Researcher: The target is a bacterial putative acetyltransferase: MIIRKYDRKDCKAITKLFYDTVHTINRKHYTRAQLNVWADGYPDLDLWTSRFLSSHTLVAFDDGVLVGFGNIDDQGCLDMLYVHKDHQHKHIATMLCDQLEKLTQCKITTYASITAKGFFEKRGYKLIKTNNVIRKGIALTNFLMEKE

The starting design is a 70-residue minibinder: QVLSKKQIRYKFFQAFFRRARQLYGEGYDPKILVRVAFEELEKLLEKGEVTKEDVEKSVKETFKKAKELQ

The two are predicted to dock like this:
């Protein structure tokens, strides 16, 4: 397995992995309506590229196939961390998170999904705030978590 | 200090996404917000001399205009 810096050519594959992961792995804790708000299947590739180019973004490959990605900004916000639905048991999230956390000396913050909350708790993150938002009539919850 | 175009894009989107996360739940339409963001960035990139303060002002204007269009 190889972890490297994001390149512009990775964007389309990342948005597909994101969609597939949200609509499979996150199905455990979210309704179809919630998942459709989270990932509607029509990603703005310019916006996604801008998001990854304005932070430290890492991509993970196994045998030439994209299996995970994540990013962290200069002030310690771990923005995204996603692993391919068929590769969840290979510790890819742990390896990505370990490398992302090393890129900052700041307190690390993240807005975790219900699905990801346990993963961050096991890494020593503490729950700071539960956020509830209504979008298009659909309630979405995430958790602001921090690690010193 | 005057920023290069690459620095303008980097700082603009870093500030934009940070503010978007802070304003999570404030009722912004994501499509309108993104459209205005790219429009404001384009104006900033066409400007002669752009500072960090100009970038921050442009991000604030983005959220203001997006809210007015809703």
């Amino acid at each position: 397995m190889i972890i490297r810096k994001y390149d512009r050519k990775d964007c389309k594959a990342i948005t597909k992995l994101f969609y597939d992961t949200v609509h499979t792995i996150n199905r455990k804790h979210y309704t179809r309506a919630q998942l459709n708000v989270w990932a509607d299947g029509y990603p703005d590739l310019d916006l996604w590229t801008s998001r990854f180019l304005s932070s430290h973004t890492l991509v993970a490959f196994d045998d030439g196939v994209l299996v995970g990605f994540g990013n962290i900004d200069d002030q310690g916000c771990l923005d995204m961390l996603y692993v391919h639905k068929d590769h969840q048991h290979k510790h890819i999230a742990t390896m990505l998170c370990d490398q992302l956390e090393k890129l900052t000396q700041c307190k690390i913050t993240t807005y975790a999904s219900i699905t990801a909350k346990g993963f961050f708790e096991k890494r020593g993150y503490k729950l700071i705030k539960t956020n509830n938002v209504i979008r298009k009539g659909i309630a979405l919850t995430n958790f602001l978590m921090e690690k010193e | 200090q005057v920023l290069s175009k690459k620095q303008i894009r980097y700082k603009f989107f870093q500030a934009f996404f940070r503010r978007a996360r802070q304003l999570y739940g404030e009722g912004y339409d994501p499509k309108i917000l993104v459209r205005v963001a790219f429009e404001e960035l384009e104006k900033l990139l066409e400007k002669g001399e752009v500072t960090k303060e100009d970038v921050e002002k442009s991000v604030k204007e983005t959220f203001k205009k997006a809210k007015e269009l809703q």

How does it sit?

Modeller: Every structure and binding effect described here is computed, not measured. The binder leans mainly on helix 1. Its Y10 lies against target L53 and S54 and hydrogen-bonds to D74, its F13 rests on target S50, and its F17 covers target L47 and R51. Binder R18 and R21 form salt bridges with target D73, R21 also pairs with target D79, and binder Y24 meets target V133 and R135. From helix 2, V34 touches target L47 and F38 touches target D46.

Researcher: What does F17N/Y24I do to the binder?

Modeller: Predicted binding is far weaker. Helix 1 gives up the rings that lay against target L47, R51, V133 and R135, and the variant cannot be placed reliably. Lost packing is a plausible cause, but neither substitution can be blamed alone.

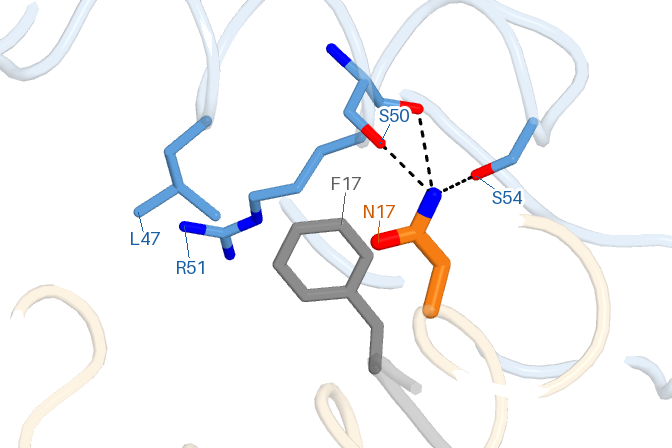
Binder F17N near target L47, S50, R51 and S54, with the old side chain gray, the new one orange and target residues blue. Here and below, any dashes link polar atoms that lie close in one sampled model; some don't hold up in repeat predictions, and the text doesn't count them.

Researcher: And F13Y, in the same helix?

Modeller: It is predicted to be deleterious. Tyrosine adds only a hydroxyl to the ring resting on target S50, yet no dependable pose emerges, so contacts cannot explain the loss.

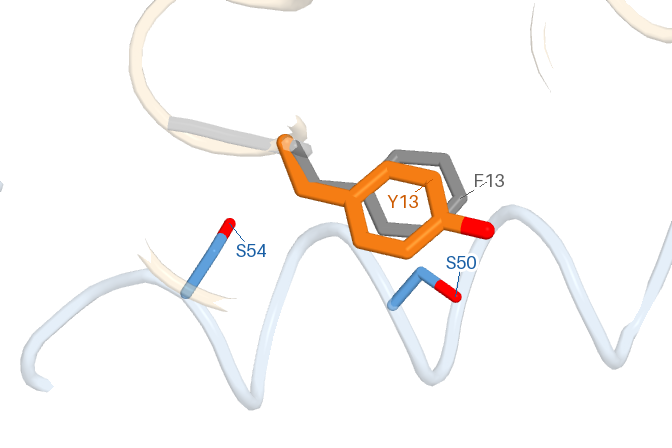
Binder F13Y beside target S50 and S54.

Researcher: What about V34W, in helix 2?

Modeller: The modelled interface deteriorates. Valine touched target L47; tryptophan also reaches D46 and S50 and hydrogen-bonds to D44. However, binder Y10 loses target L53, suggesting that the bulky ring disturbs the fit elsewhere.

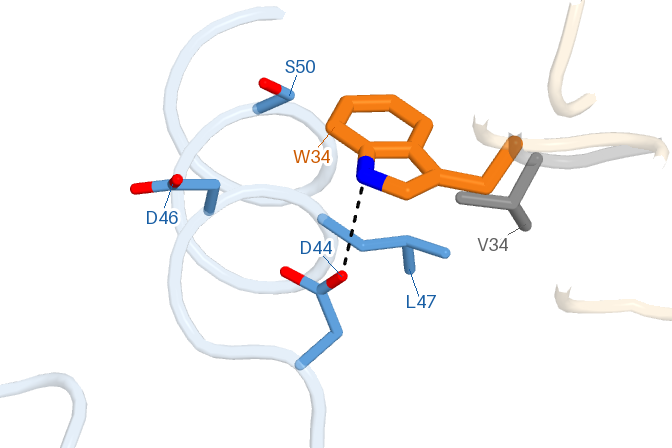
Binder V34W with target D44, D46, L47 and S50.

Researcher: How does F13T fare?

Modeller: It is predicted to be damaging, so the starting design remains the current lead. The variant's placement is uncertain, but a short, branched threonine probably covers target S50 less well than a ring, and it generally suits helices less.

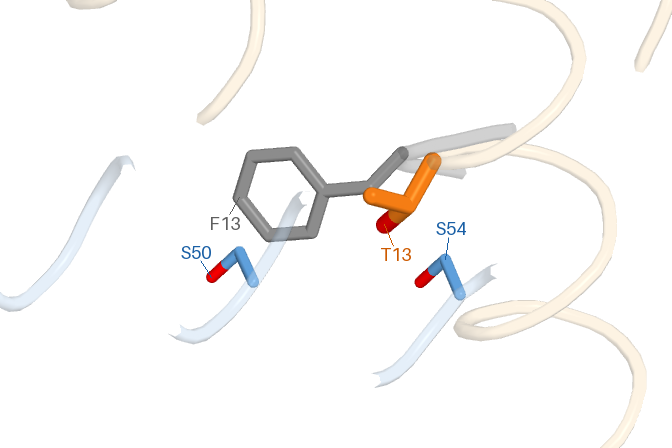
Binder F13T beside target S50 and S54.

Researcher: What comes of Y10R/A37L?

Modeller: This step is predicted to be beneficial and becomes the current lead. Binder R10 gives up target L53, keeps S54, hydrogen-bonds to H56 and forms a salt bridge with D74 where tyrosine made a hydrogen bond. In helix 2, L37 grazes target L47, which binder V34 leaves; alanine had no steady contact. Binder F13 and Q14 also gain contacts with target S54. The charge pairing looks like the main gain, though the substitutions come together.

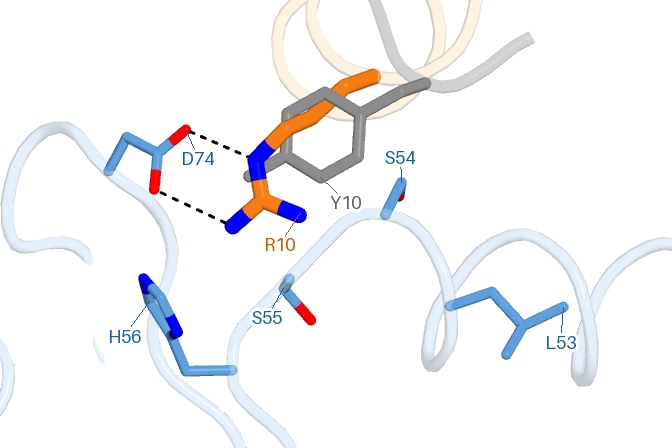
Binder Y10R among target L53, S54, S55, H56 and D74.

Researcher: On that design, what does F17D/G25I do?

Modeller: It is predicted to be strongly deleterious, with no trustworthy pose. Aspartate puts a charge where a ring covered target L47 and R51, while isoleucine replaces a flexible loop glycine that skimmed target V133 and I134. Lost packing or a crowded loop could be responsible.

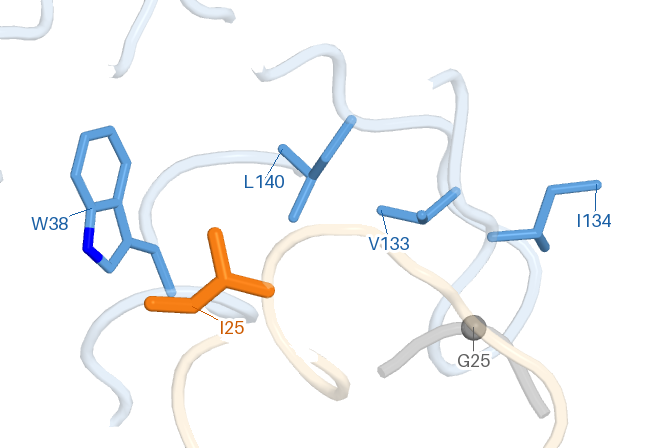
Binder G25I near target W38, V133, I134 and L140, with the variant laid onto the earlier design's pose.

Researcher: And F13Q?

Modeller: Predicted binding is much weaker. Binder F13 lies across target S50 and S54 in the current lead, and the glutamine variant finds no clear placement. A flexible polar chain may be a poor replacement for that flat surface.

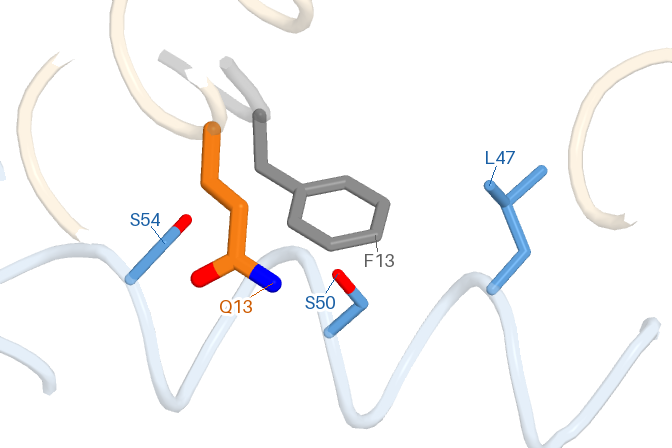
Binder F13Q with target L47, S50 and S54.

Researcher: What about Y28D, in the loop after helix 1?

Modeller: The substitution is predicted to be neutral and is not kept. Neither residue holds a steady target contact in this pose. Binder L37 settles against target L47, while binder Y24 leaves target V133.

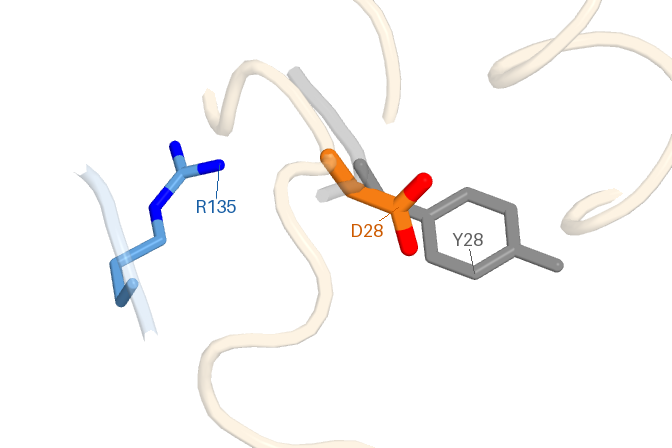
Binder Y28D with target R135.

Researcher: How does R10K compare?

Modeller: Predicted binding is weaker. Lysine keeps target S54 and the salt bridge with D74, but loses the hydrogen bond to H56. Despite some new packing elsewhere, binder Q14 loses contacts with target D74, and binder F13 with target S54. Arginine's broad, hydrogen-bonding tip seems to offer more than charge.

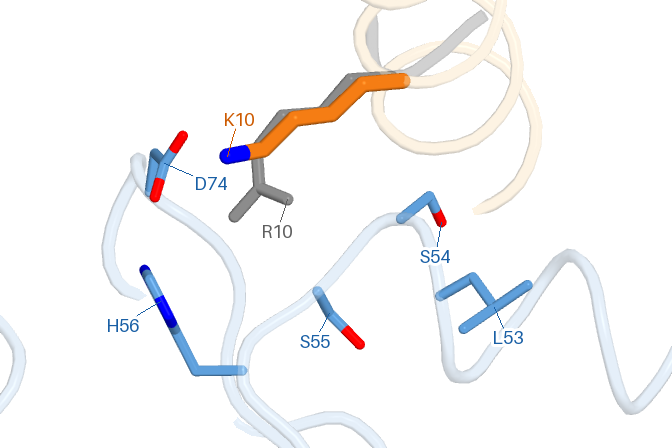
Binder R10K among target L53, S54, S55, H56 and D74.

Researcher: And R10K/F13E?

Modeller: The modelled interface deteriorates sharply, leaving no reliable pose. Since lysine alone costs less, glutamate probably adds harm by replacing the ring over target S50 and S54 with a charge that prefers water.

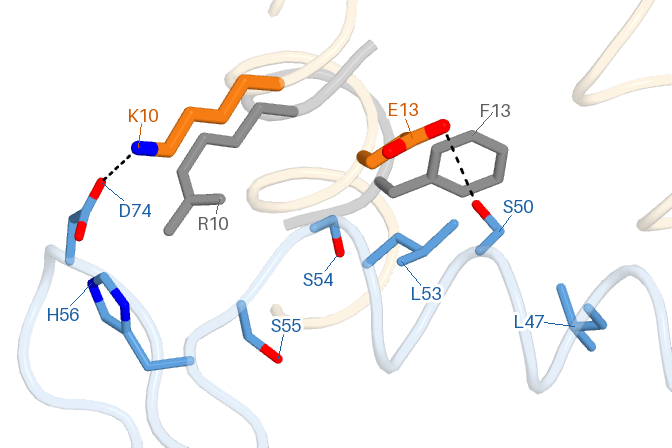
Binder R10K/F13E with target L47, S50, S54, H56 and D74.

Researcher: What does D29Y do in the loop?

Modeller: Predicted binding is far stronger, making this the current lead. Aspartate had no steady contact, and tyrosine only brushes target L47, R51 and R135, but the pose shifts. Binder E26 now hydrogen-bonds to target Y82, and binder Y28 lies against target F18 and A39. In exchange, binder R21 loses its salt bridge to target D73, and binder Y24 leaves target V133 and L140. The benefit appears indirect, coming from the newly engaged loop.

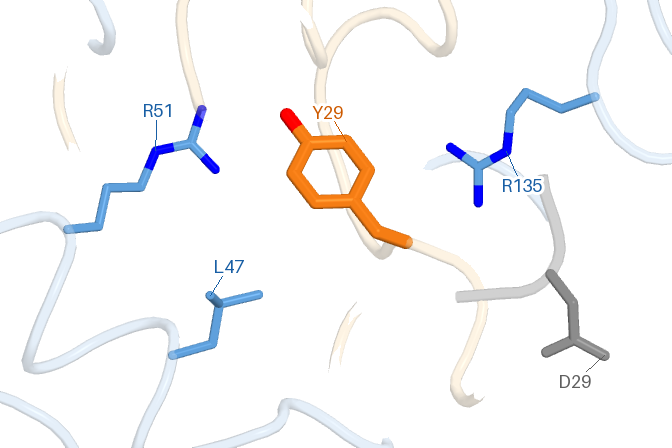
Binder D29Y near target L47, R51 and R135, with the old binder laid onto the new pose.

Researcher: What happens with R9M/F13D, both in helix 1?

Modeller: The pair is predicted to be damaging. Methionine loses arginine's faint touch on target S54, and aspartate keeps S54 but loses the ring's contact with target S50. The missing ring is the likelier cause, given earlier steps, but it is not isolated here.

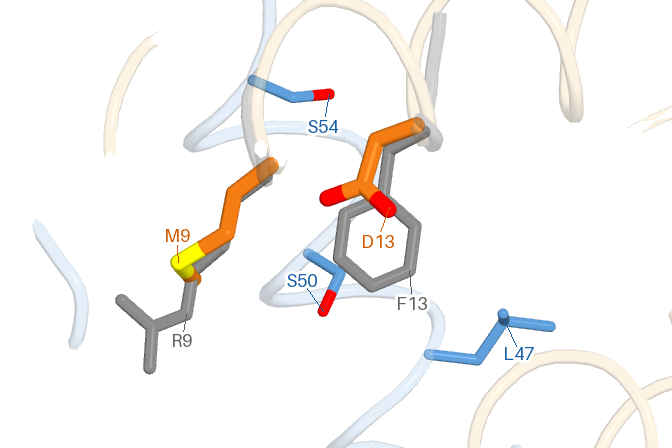
Binder R9M/F13D with target L47, S50 and S54.

Researcher: What about Y28D on this lead?

Modeller: The modelled interface improves, and the substitution is carried forward. Tyrosine spread over target F18, A39 through P43, and W48. Aspartate packs only against target D40 and P43, but hydrogen-bonds to W48 and the backbone of D40, while the backbone bonds to target W38 and R135 persist. Binder R21 also gains target C77, Q22 gains target Y111, and V34 gains target D44. These gains apparently outweigh the nearby like charge of target D40. The same substitution was neutral earlier, probably because this position had not yet engaged the target.

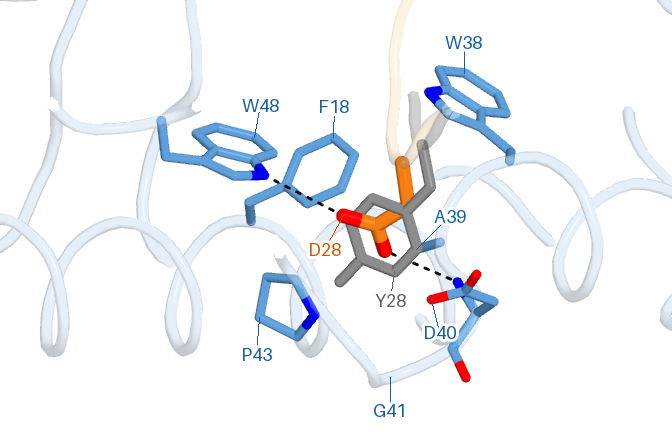
Binder Y28D among target F18, W38, A39, D40, G41, P43 and W48.

Researcher: And F13Y in this setting?

Modeller: It is predicted to be severely deleterious. Phenylalanine still rests on target S50, whereas the tyrosine variant has no credible placement, so the reason stays unclear.

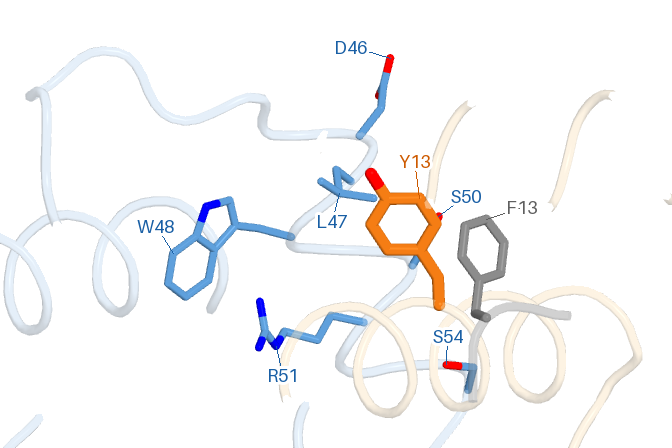
Binder F13Y near target L47, S50, R51 and S54, with the variant laid onto the earlier design's pose.

Researcher: What does F13Y/V34I give?

Modeller: The pair is predicted to be tolerated, leaving the current lead unchanged. Binder Y13 hydrogen-bonds to target S50 and lies against S50 and S54, while isoleucine keeps valine's contacts with target D44 and L47. V34I seems to compensate for the tyrosine, though its own contacts do not show how.

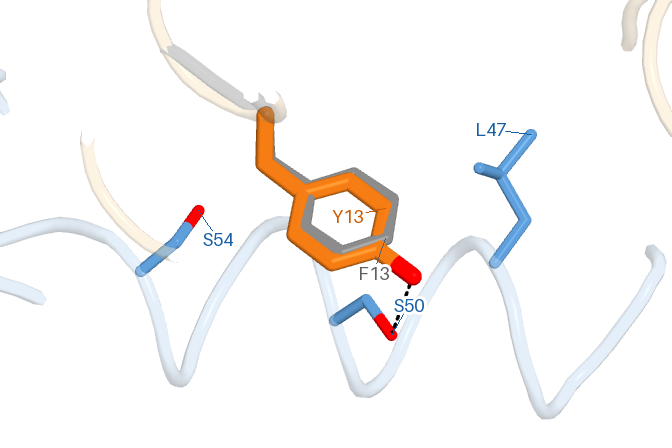
Binder F13Y with target L47, S50 and S54.

Researcher: How about F17Q/E26Q?

Modeller: Predicted binding is about the same, and neither is kept. Binder Q17 trades ring packing on target L47 and R51 for a hydrogen bond to R51, while binder Y29 moves against both, perhaps filling in. In the loop, Q26 keeps the bonds to target Y82 and R135 and adds contacts with target M80 and the D79 backbone.

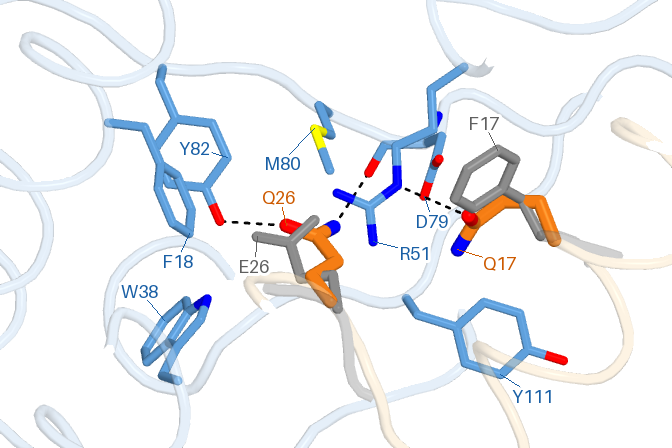
Binder F17Q/E26Q with target R51, D79, M80 and Y82.

Researcher: And K64R, in helix 3?

Modeller: It is predicted to be neutral and is not adopted. The charge is conserved, and neither side chain steadily meets the target.

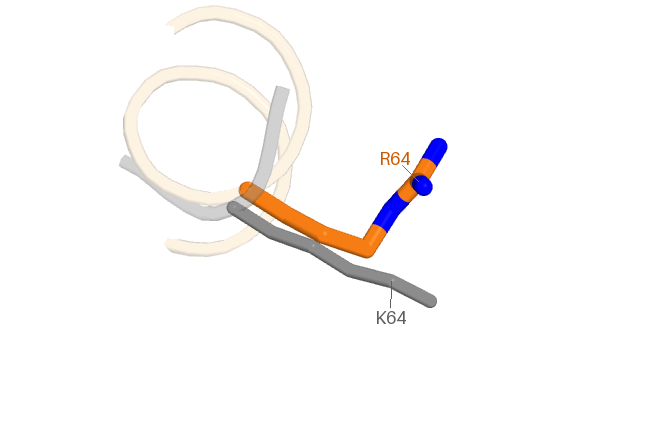
Binder K64R, with no target residue close enough to be drawn.

Researcher: What does R9L/S58A do?

Modeller: The modelled interface neither improves nor deteriorates, so the current lead stands. Leucine just grazes target S54, where arginine now has no steady contact, and binder position 58 in helix 3 stays out of contact either way.

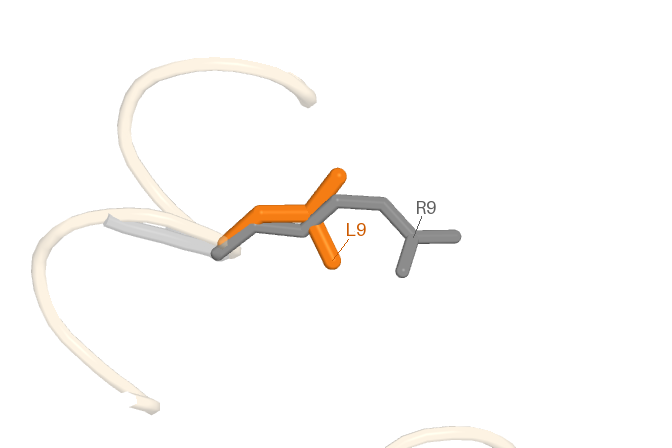
Binder R9L, with no target residue close enough to be drawn.

Researcher: Which design is best overall?

Modeller: The one carrying Y10R/Y28D/D29Y/A37L, with a confidently modelled interface and far stronger predicted binding than the start: QVLSKKQIRRKFFQAFFRRARQLYGEGDYPKILVRVLFEELEKLLEKGEVTKEDVEKSVKETFKKAKELQ

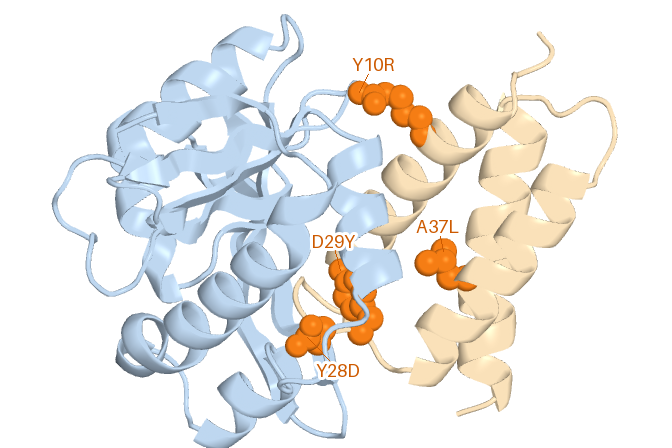
The whole final complex, with the target pale blue, the binder pale orange and the side chains of Y10R/Y28D/D29Y/A37L as orange spheres.

Researcher: What does this target want from a binder?

Modeller: The predictions favor arginines at binder positions 10, 18 and 21, facing target D74, D73 and D79 respectively, supported by hydrogen bonds from binder Q14 and Q22. They favor phenylalanine at binder position 13 over target S50, and nonpolar cover for target L47 from binder F17, V34 and F38. In the binder's loop, they favor tyrosine at 29, a hydrogen-bonding side chain at 26 for target Y82 and, once the loop is engaged, aspartate at 28 for target W48 and the D40 backbone.

They disfavor lysine at binder position 10, tryptophan at 34 and replacing F13, although tyrosine there is tolerated alongside V34I. Binder position 17 calls for caution: asparagine and aspartate fare badly and glutamine is tolerated, but each comes paired with another substitution.